Interviewer: The target is a rhodanese domain-containing protein from Lachnospiraceae, possibly just one domain of it, and the binder is a nanobody.

Target sequence: MIKMNIEYISVKSLEEYINNVNAIIIDLRDYSEYKKGHVPNAVNIELENLSRYRRKLDKYKDIVLYCDRGSISLLASRELSKLGYHVINVAGGFHYYKGKISTTTNLLVD

Starting nanobody: QVQLVETGGGLVQPGGSLRLSCAASGFTVSDADFGWARQVPGKGLEWVSYIHLDGSTDYQDSVKGRFTISRDNAKSTVYLQMNSLKPEDTAVYYCATIVFTNGGKTGELSWGQGTQVTVSS

Predicted complex (target, then binder):
């Protein structure tokens, strides 16, 4: 059993991160699902590609992860937490999310 | 202080049924989401079924129609009814909870000890 503290927020509280400049919201689903609709300002980075972007994540205080139902974000949060990032999971994933939806592709810059 | 104790696992033949129970204590159960996750040896944990504090439920596609999650807040117990069991359902099943505080701004995942389910001829 993993003993790391795994932090969560409700889907309602996710909305408070949408415009937070010190946080990044990462949609871990595949790009085809991201295009159909995603949390506003979320950046699409599939789990297998996270290592390519690690340096760009260093500037964020909070890394908020979601996937469809939470299994993949749980895996990703364990790995990122080992690297020292502050990671927050979204309970129930995108499937449970009932807030605003965006189809704008957002890119992780710098 | 959060305690989750699973019971109901065991050996069952393909096509059989099992009912898992999860007794919860040490927190206000009405403030929590609950779920069942499973771990096949050599693989990661995956959510199998989930029940939100508002009572809504969700299921992994591979178990939808066969498994039913329910909760009884008065008894502080969560259940997983597993029907039409298949060999690929063989795993250690964990009850899990996310207890929310601060209006949902804070939540922490907690696990039970796990119970083995083995589906084999």
């Amino acid at each position: 059993m993993i003993k790391m503290n795994i932090e969560y927020i409700s889907v309602k509280s996710l909305e408070e991160y949408i415009n937070n400049v010190n946080a990044i919201i990462i949609d871990l689903r595949d790009y085809s699902e991201y295009k159909k609709g995603h949390v506003p300002n979320a950046v699409n980075i599939e789990l297998e590609n996270l290592s390519r972007y690690r340096r760009k994540l260093d500037k964020y205080k909070d890394i908020v992860l979601y996937c469809d139902r939470g299994s993949i974000s749980l895996l990703a949060s364990r790995e990122l937490s080992k690297l020292g990032y502050h990671v927050i999971n979204v309970a129930g994933g995108f499937h449970y999310y009932k807030g605003k939806i965006s189809t704008t592709t957002n890119l992780l810059v710098d | 202080q959060v305690q989750l104790v699973e019971t109901g696992g065991g050996l069952v033949q393909p096509g059989g049924s099992l009912r898992l129970s999860c007794a919860a204590s040490g927190f206000t159960v009405s403030d929590a989401d609950f779920g069942w996750a499973r771990q096949v040896p050599g693989k990661g944990l995956e959510w199998v079924s989930y029940i939100h504090l508002d009572g809504s439920t969700d299921y992994q596609d591979s178990v939808k129609g066969r498994f039913t999650i329910s909760r009884d807040n008065a008894k502080s117990t969560v259940y997983l009814q597993m029907n039409s069991l298949k060999p690929e359902d063989t795993a250690v099943y964990y009850c899990a909870t996310i207890v929310f505080t601060n209006g949902g701004k804070t939540g922490e995942l907690s696990w039970g000890q796990g119970t083995q389910v083995t589906v084999s001829s």

How does the starting design sit?

Designer: Every structure and binding verdict here is computed, not measured. Numbering runs sequentially along each chain, without an antibody scheme. The binder's CDR3 lies along the target's N-terminal stretch, making backbone hydrogen bonds with Ile6, Tyr8 and Ser10. CDR2 meets the target's Arg69, Gly92, His95 and Tyr96. From the framework, Trp47 rests against target Gly70, and Trp111 against target Leu74.

Interviewer: What about a mutant combining Y59T, I98L and E108N?

Designer: The binder's Tyr59 grazes target Arg69, while Ile98 and Glu108 in CDR3 lean on target Tyr8 and Asn5. This mutant is predicted to bind far worse. The model cannot place it reliably, so there are no new contacts to read and no single change to blame.

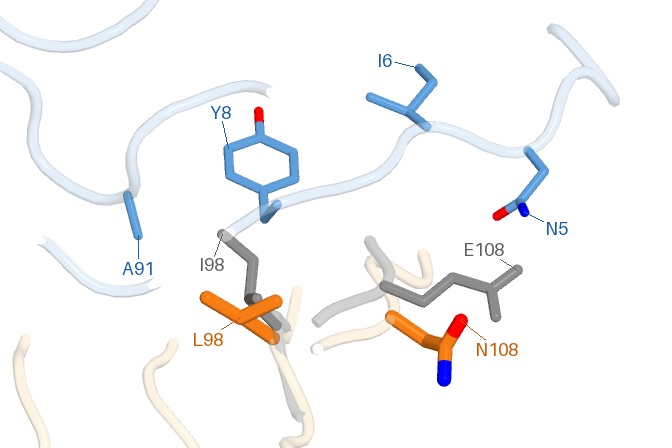
I98L and E108N overlaid on the parent pose near Asn5, Ile6, Tyr8 and Ala91, with old side chains gray, new ones orange and target residues blue. Throughout, dashed lines are the polar contacts of just the one model drawn; the text counts only contacts that most of the models share.

Interviewer: And G104I with K105Q?

Designer: Both CDR3 residues hydrogen-bond through their backbones to target Ser13, and Gly104 also pairs with the backbone of target Ser10. The changes are predicted to diminish binding sharply, and no dependable pose emerges. Branched isoleucine may resist a backbone shape that glycine allows, though losing the lysine could also matter.

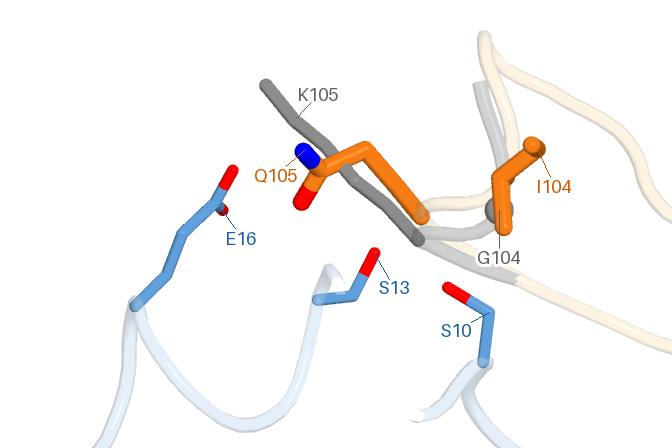
G104I and K105Q overlaid on the parent pose beside target Ser10, Ser13 and Glu16.

Interviewer: What does D58E do?

Designer: Asp58, in CDR2, forms a salt bridge with target Arg69 and sits against target His95. With glutamate, the nanobody is much less likely to bind, by the model, which settles on no convincing arrangement. The charge is unchanged, so the extra carbon probably carries the carboxylate out of position.

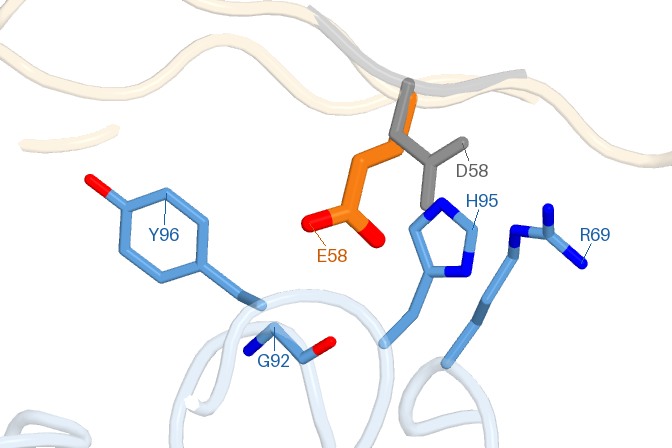
D58E overlaid on the parent pose among target Arg69, Gly92, His95 and Tyr96.

Interviewer: Suppose CDR2 takes H52N and S56D.

Designer: His52 rests against target Tyr96, which Ser56 only brushes. Together the changes are predicted to boost binding, and this becomes the parent sequence. Asn52 keeps the Tyr96 contact, and Asp56 adds a backbone hydrogen bond to it. The loop may fit around the tyrosine more closely, but I cannot divide the credit.

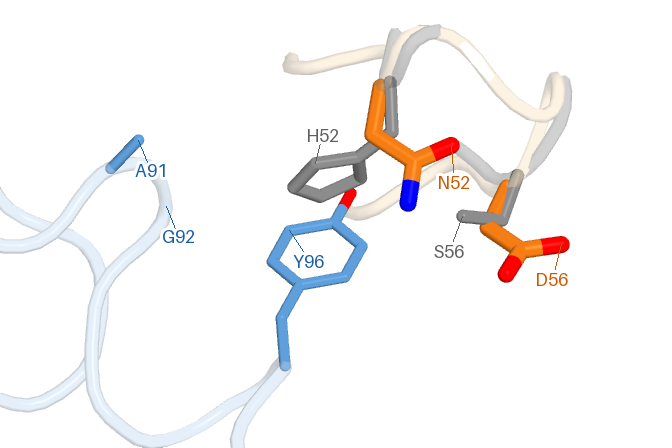
H52N and S56D with target Ala91, Gly92 and Tyr96.

Interviewer: How does Y50W fare on that background?

Designer: The binder's Tyr50 lies against target Gly92 and Tyr96. Tryptophan is predicted to bind much worse. It keeps Tyr96 but loses Gly92, the binder's Ile98 leaves target Ala91, and framework residues pick up target Ile2. The larger ring may not fit so close to the glycine, nudging the interface aside.

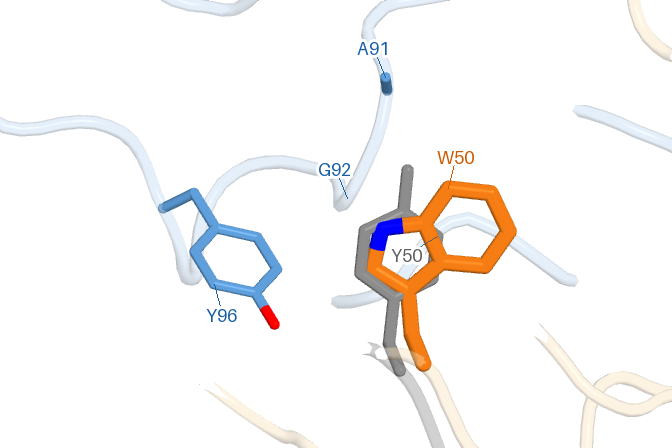
Y50W beside target Ala91, Gly92 and Tyr96.

Interviewer: What about D33E, in CDR1?

Designer: Asp33 makes only glancing contact with target Ala91. This mutant is more likely to bind, by the model, so Glu33 joins the parent sequence. It too merely skims Ala91, and the contacts do not explain the gain.

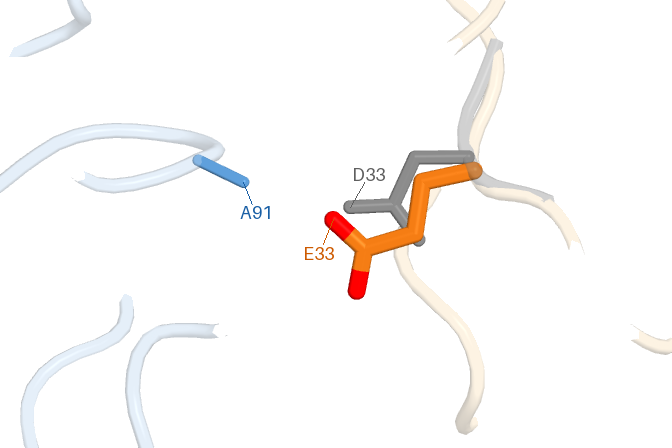
D33E near target Ala91.

Interviewer: And I98L paired with S110D?

Designer: In CDR3, Ile98 nestles against target Tyr8 and Ala91, while Ser110 has no lasting partner. Predicted binding is far worse. Yet Leu98 touches the same residues and Asp110 stays unengaged, so the contacts offer no explanation. Both mutants containing I98L fare badly, but neither isolates it.

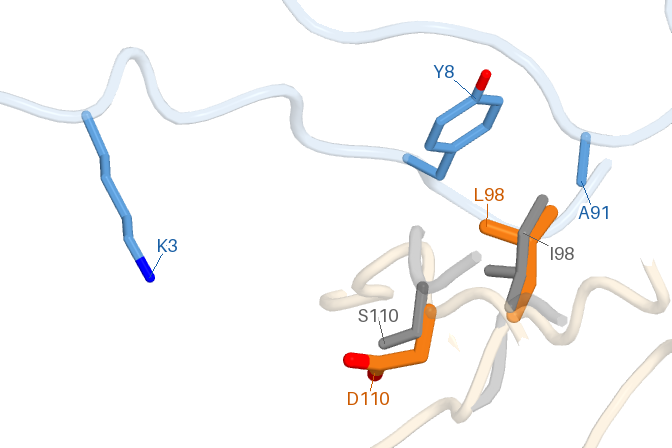
I98L and S110D with target Lys3, Tyr8 and Ala91.

Interviewer: What happens with two aromatics, D56F and G104Y?

Designer: The binder's Asp56 contacts target Tyr96 and bonds to it through the backbone. Gly104 hydrogen-bonds to target Ser10 and Ser13. The pair is predicted to diminish binding greatly. Phe56 keeps the backbone bond but loses the snug contact, and Tyr104 holds Ser13 but releases Ser10. Framework Asp61 gains a salt bridge to target Arg69, apparently too little to compensate. Bulk at either site could be responsible.

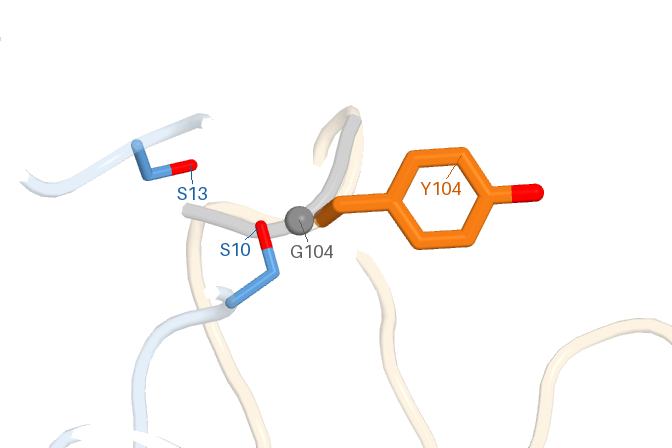
G104Y beside target Ser10 and Ser13.

Interviewer: Take T57I, E108Q and L109I together.

Designer: Thr57, in CDR2, brushes target His95 and Tyr96. In CDR3, Glu108 skims target Lys3, Asn5 and Ile6, while Leu109 touches Ile6 and Tyr8 and pairs with the Ile6 backbone. This mutant is predicted to bind better and becomes the parent sequence. Ile57 and Gln108 remain peripheral, and Ile109 keeps Tyr8 but gives up Ile6. Elsewhere, the binder's Phe100 reaches Tyr8, and its Asp61 bridges to Arg69. Closer packing around Tyr8 may help, though no change can be credited alone.

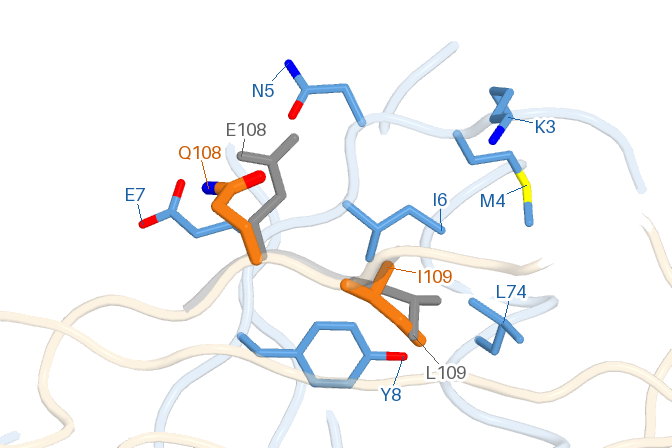
L109I and E108Q alongside target Lys3 through Tyr8, and Leu74.

Interviewer: Returning to CDR1, what does E33S do?

Designer: Glu33 still just grazes target Ala91. By the model, serine makes binding far less likely. Ser33 has no stable partner, and the binder's Ile98 loses Ala91, its Phe100 loses Tyr8, and its Asp54 loses a salt bridge to target Lys12. New framework contacts with target Ile2 and Leu74 suggest a shift. Since glutamate outperforms both shorter residues, its reach may support the neighboring loops indirectly.

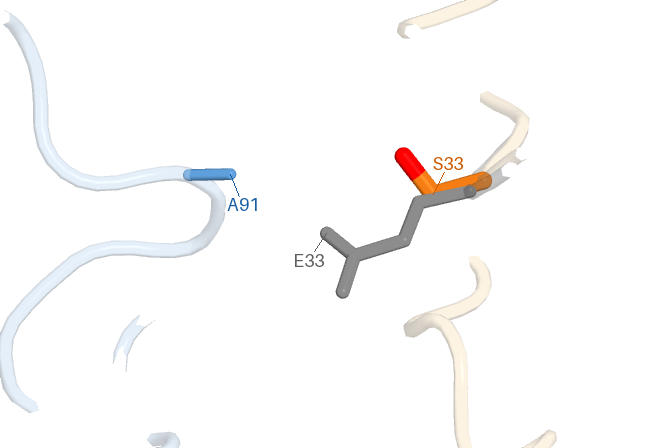
E33S near target Ala91.

Interviewer: How about D58Q with G104L?

Designer: The binder's Asp58 now has its Arg69 salt bridge plus hydrogen bonds to target His95 and Tyr96. Gly104 bonds to target Ser10 and Ser13. The mutant is predicted to bind worse. Gln58 trades the salt bridge for a hydrogen bond, drops the His95 bond and gains one to the Gly92 backbone. Leu104 keeps only a bond to Ser10, while binder Lys105 picks up bonds to both serines. These substitutes may only partly make up for the lost charge and altered loop.

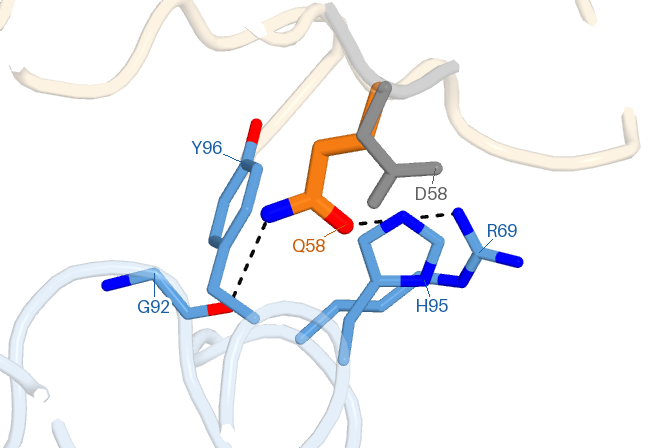
D58Q among target Arg69, Gly92, His95 and Tyr96.

Interviewer: And I57L with T106I?

Designer: Both sit at the fringe, with binder Ile57 brushing target Tyr96 and binder Thr106 brushing target Tyr8. Predicted binding is essentially unchanged, and the parent sequence stays. The replacements also touch only lightly, and Phe100 slips off Tyr8. These side chains probably bear little of the load.

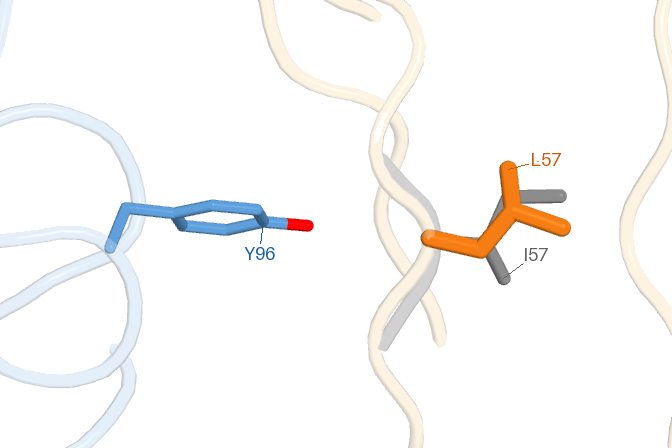
I57L near target Tyr96.

Interviewer: What if position 58 gets a ring, with D58F?

Designer: That replaces the aspartate linking target Arg69, His95 and Tyr96. The change is predicted to diminish binding severely. Phe58 lies against Arg69 and Tyr96, but the salt bridge and hydrogen bonds vanish, as does binder Asp61's bridge to Arg69. Nonpolar contact seems a poor substitute for that polar network.

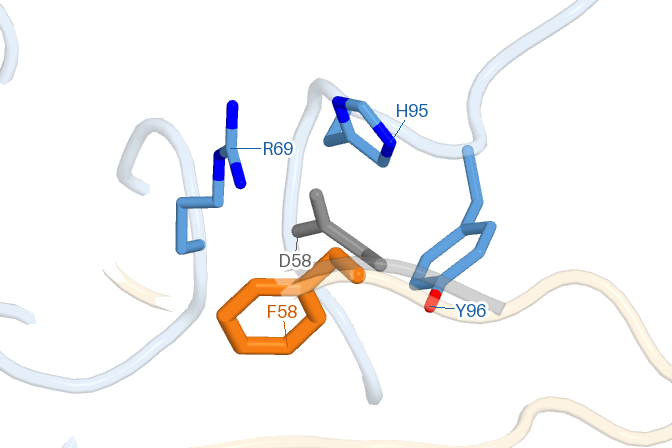
D58F beside target Arg69, His95 and Tyr96.

Interviewer: What comes of D56V, Y59D and G107D?

Designer: In CDR2, Asp56 holds target Tyr96 and Tyr59 skims target Arg69. In CDR3, Gly107 pairs with the backbone of target Tyr8. This mutant is much less likely to bind, by the model, and it docks differently. Val56 moves to target Ser71, Asp59 grazes Arg78, and Asp107 meets Lys12 and Ser13. Disturbing both loops at once may undo the original fit.

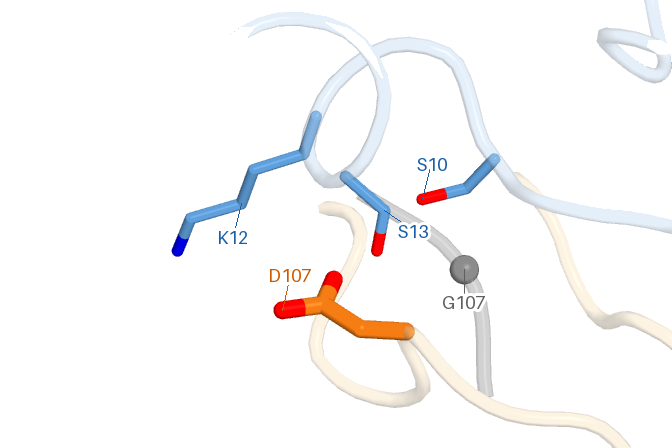
G107D with target Ser10, Lys12 and Ser13, the parent binder overlaid on the mutant's pose.

Interviewer: What about N52D?

Designer: The binder's Asn52 sits against target Tyr96. Aspartate is predicted to bind far worse, leaving no trustworthy pose. It is nearly the same size, so charge is the likely cause, in a loop already carrying Asp54, Asp56 and Asp58.

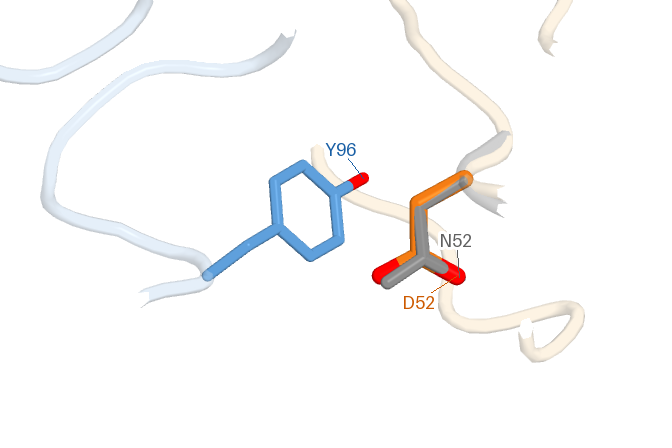
N52D overlaid on the parent pose beside target Tyr96.

Interviewer: And D58A, K105M and I109K?

Designer: The binder's Asp58 ties into target Arg69, His95 and Tyr96, its Lys105 forms a salt bridge with target Glu16, and its Ile109 rests on target Tyr8. The combination is predicted to diminish binding drastically, with no reliable placement. It removes charged partners and puts a charge at a hydrophobic contact, and any of these could contribute.

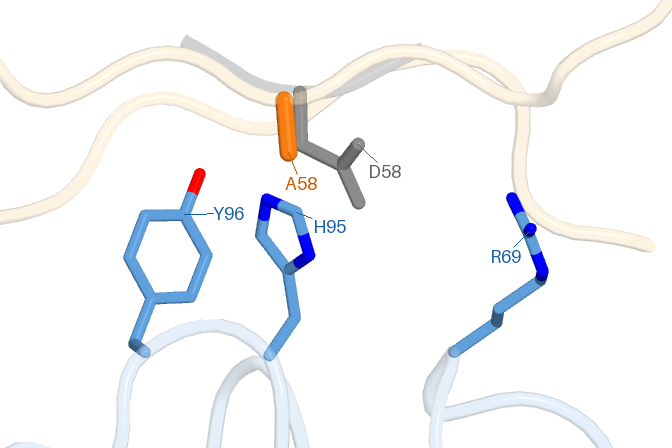
D58A with target Arg69, His95 and Tyr96.

Interviewer: Which design comes out best overall?

Designer: The one carrying D33E, H52N, S56D, T57I, E108Q and L109I. It is predicted to bind far better than the start, and the model is confident of its interface.

Final sequence: QVQLVETGGGLVQPGGSLRLSCAASGFTVSDAEFGWARQVPGKGLEWVSYINLDGDIDYQDSVKGRFTISRDNAKSTVYLQMNSLKPEDTAVYYCATIVFTNGGKTGQISWGQGTQVTVSS

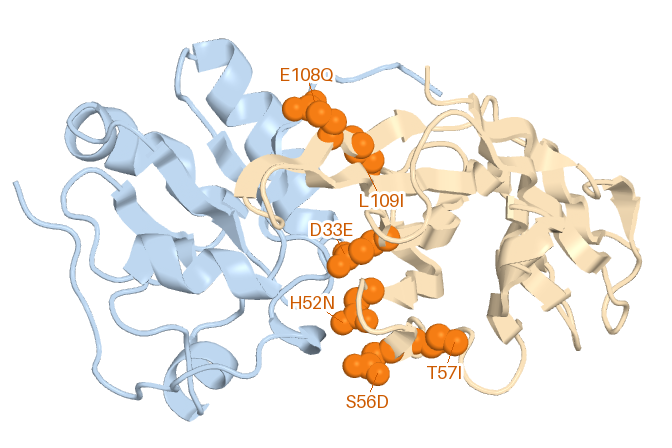
The final complex, with the target pale blue, the binder pale orange and side chains that differ from the start as orange spheres.

Interviewer: So what does this target want from a binder?

Designer: Around the target's Arg69, Gly92, His95 and Tyr96, the predictions favor a short acid at binder position 58, tyrosine at 50 and a neutral residue at 52, where asparagine paired with Asp56 does best. They also favor glutamate at 33, despite its faint contact.

Along the target's N-terminal stretch, the favored design sets hydrophobic Ile98, Phe100 and Ile109 against Tyr8, and uses Gly104 and Gly107 for backbone pairing. Its Asp54, Asp61 and Lys105 complement target Lys12, Arg69 and Glu16, though none is tested alone. Positions 57 and 106 look more forgiving.

The predictions argue against replacing Asp58, even with glutamate, enlarging Tyr50, putting an acid at 52 or shortening Glu33. Bulk at 104 and leucine at 98 also look risky, although that evidence comes only from combined changes.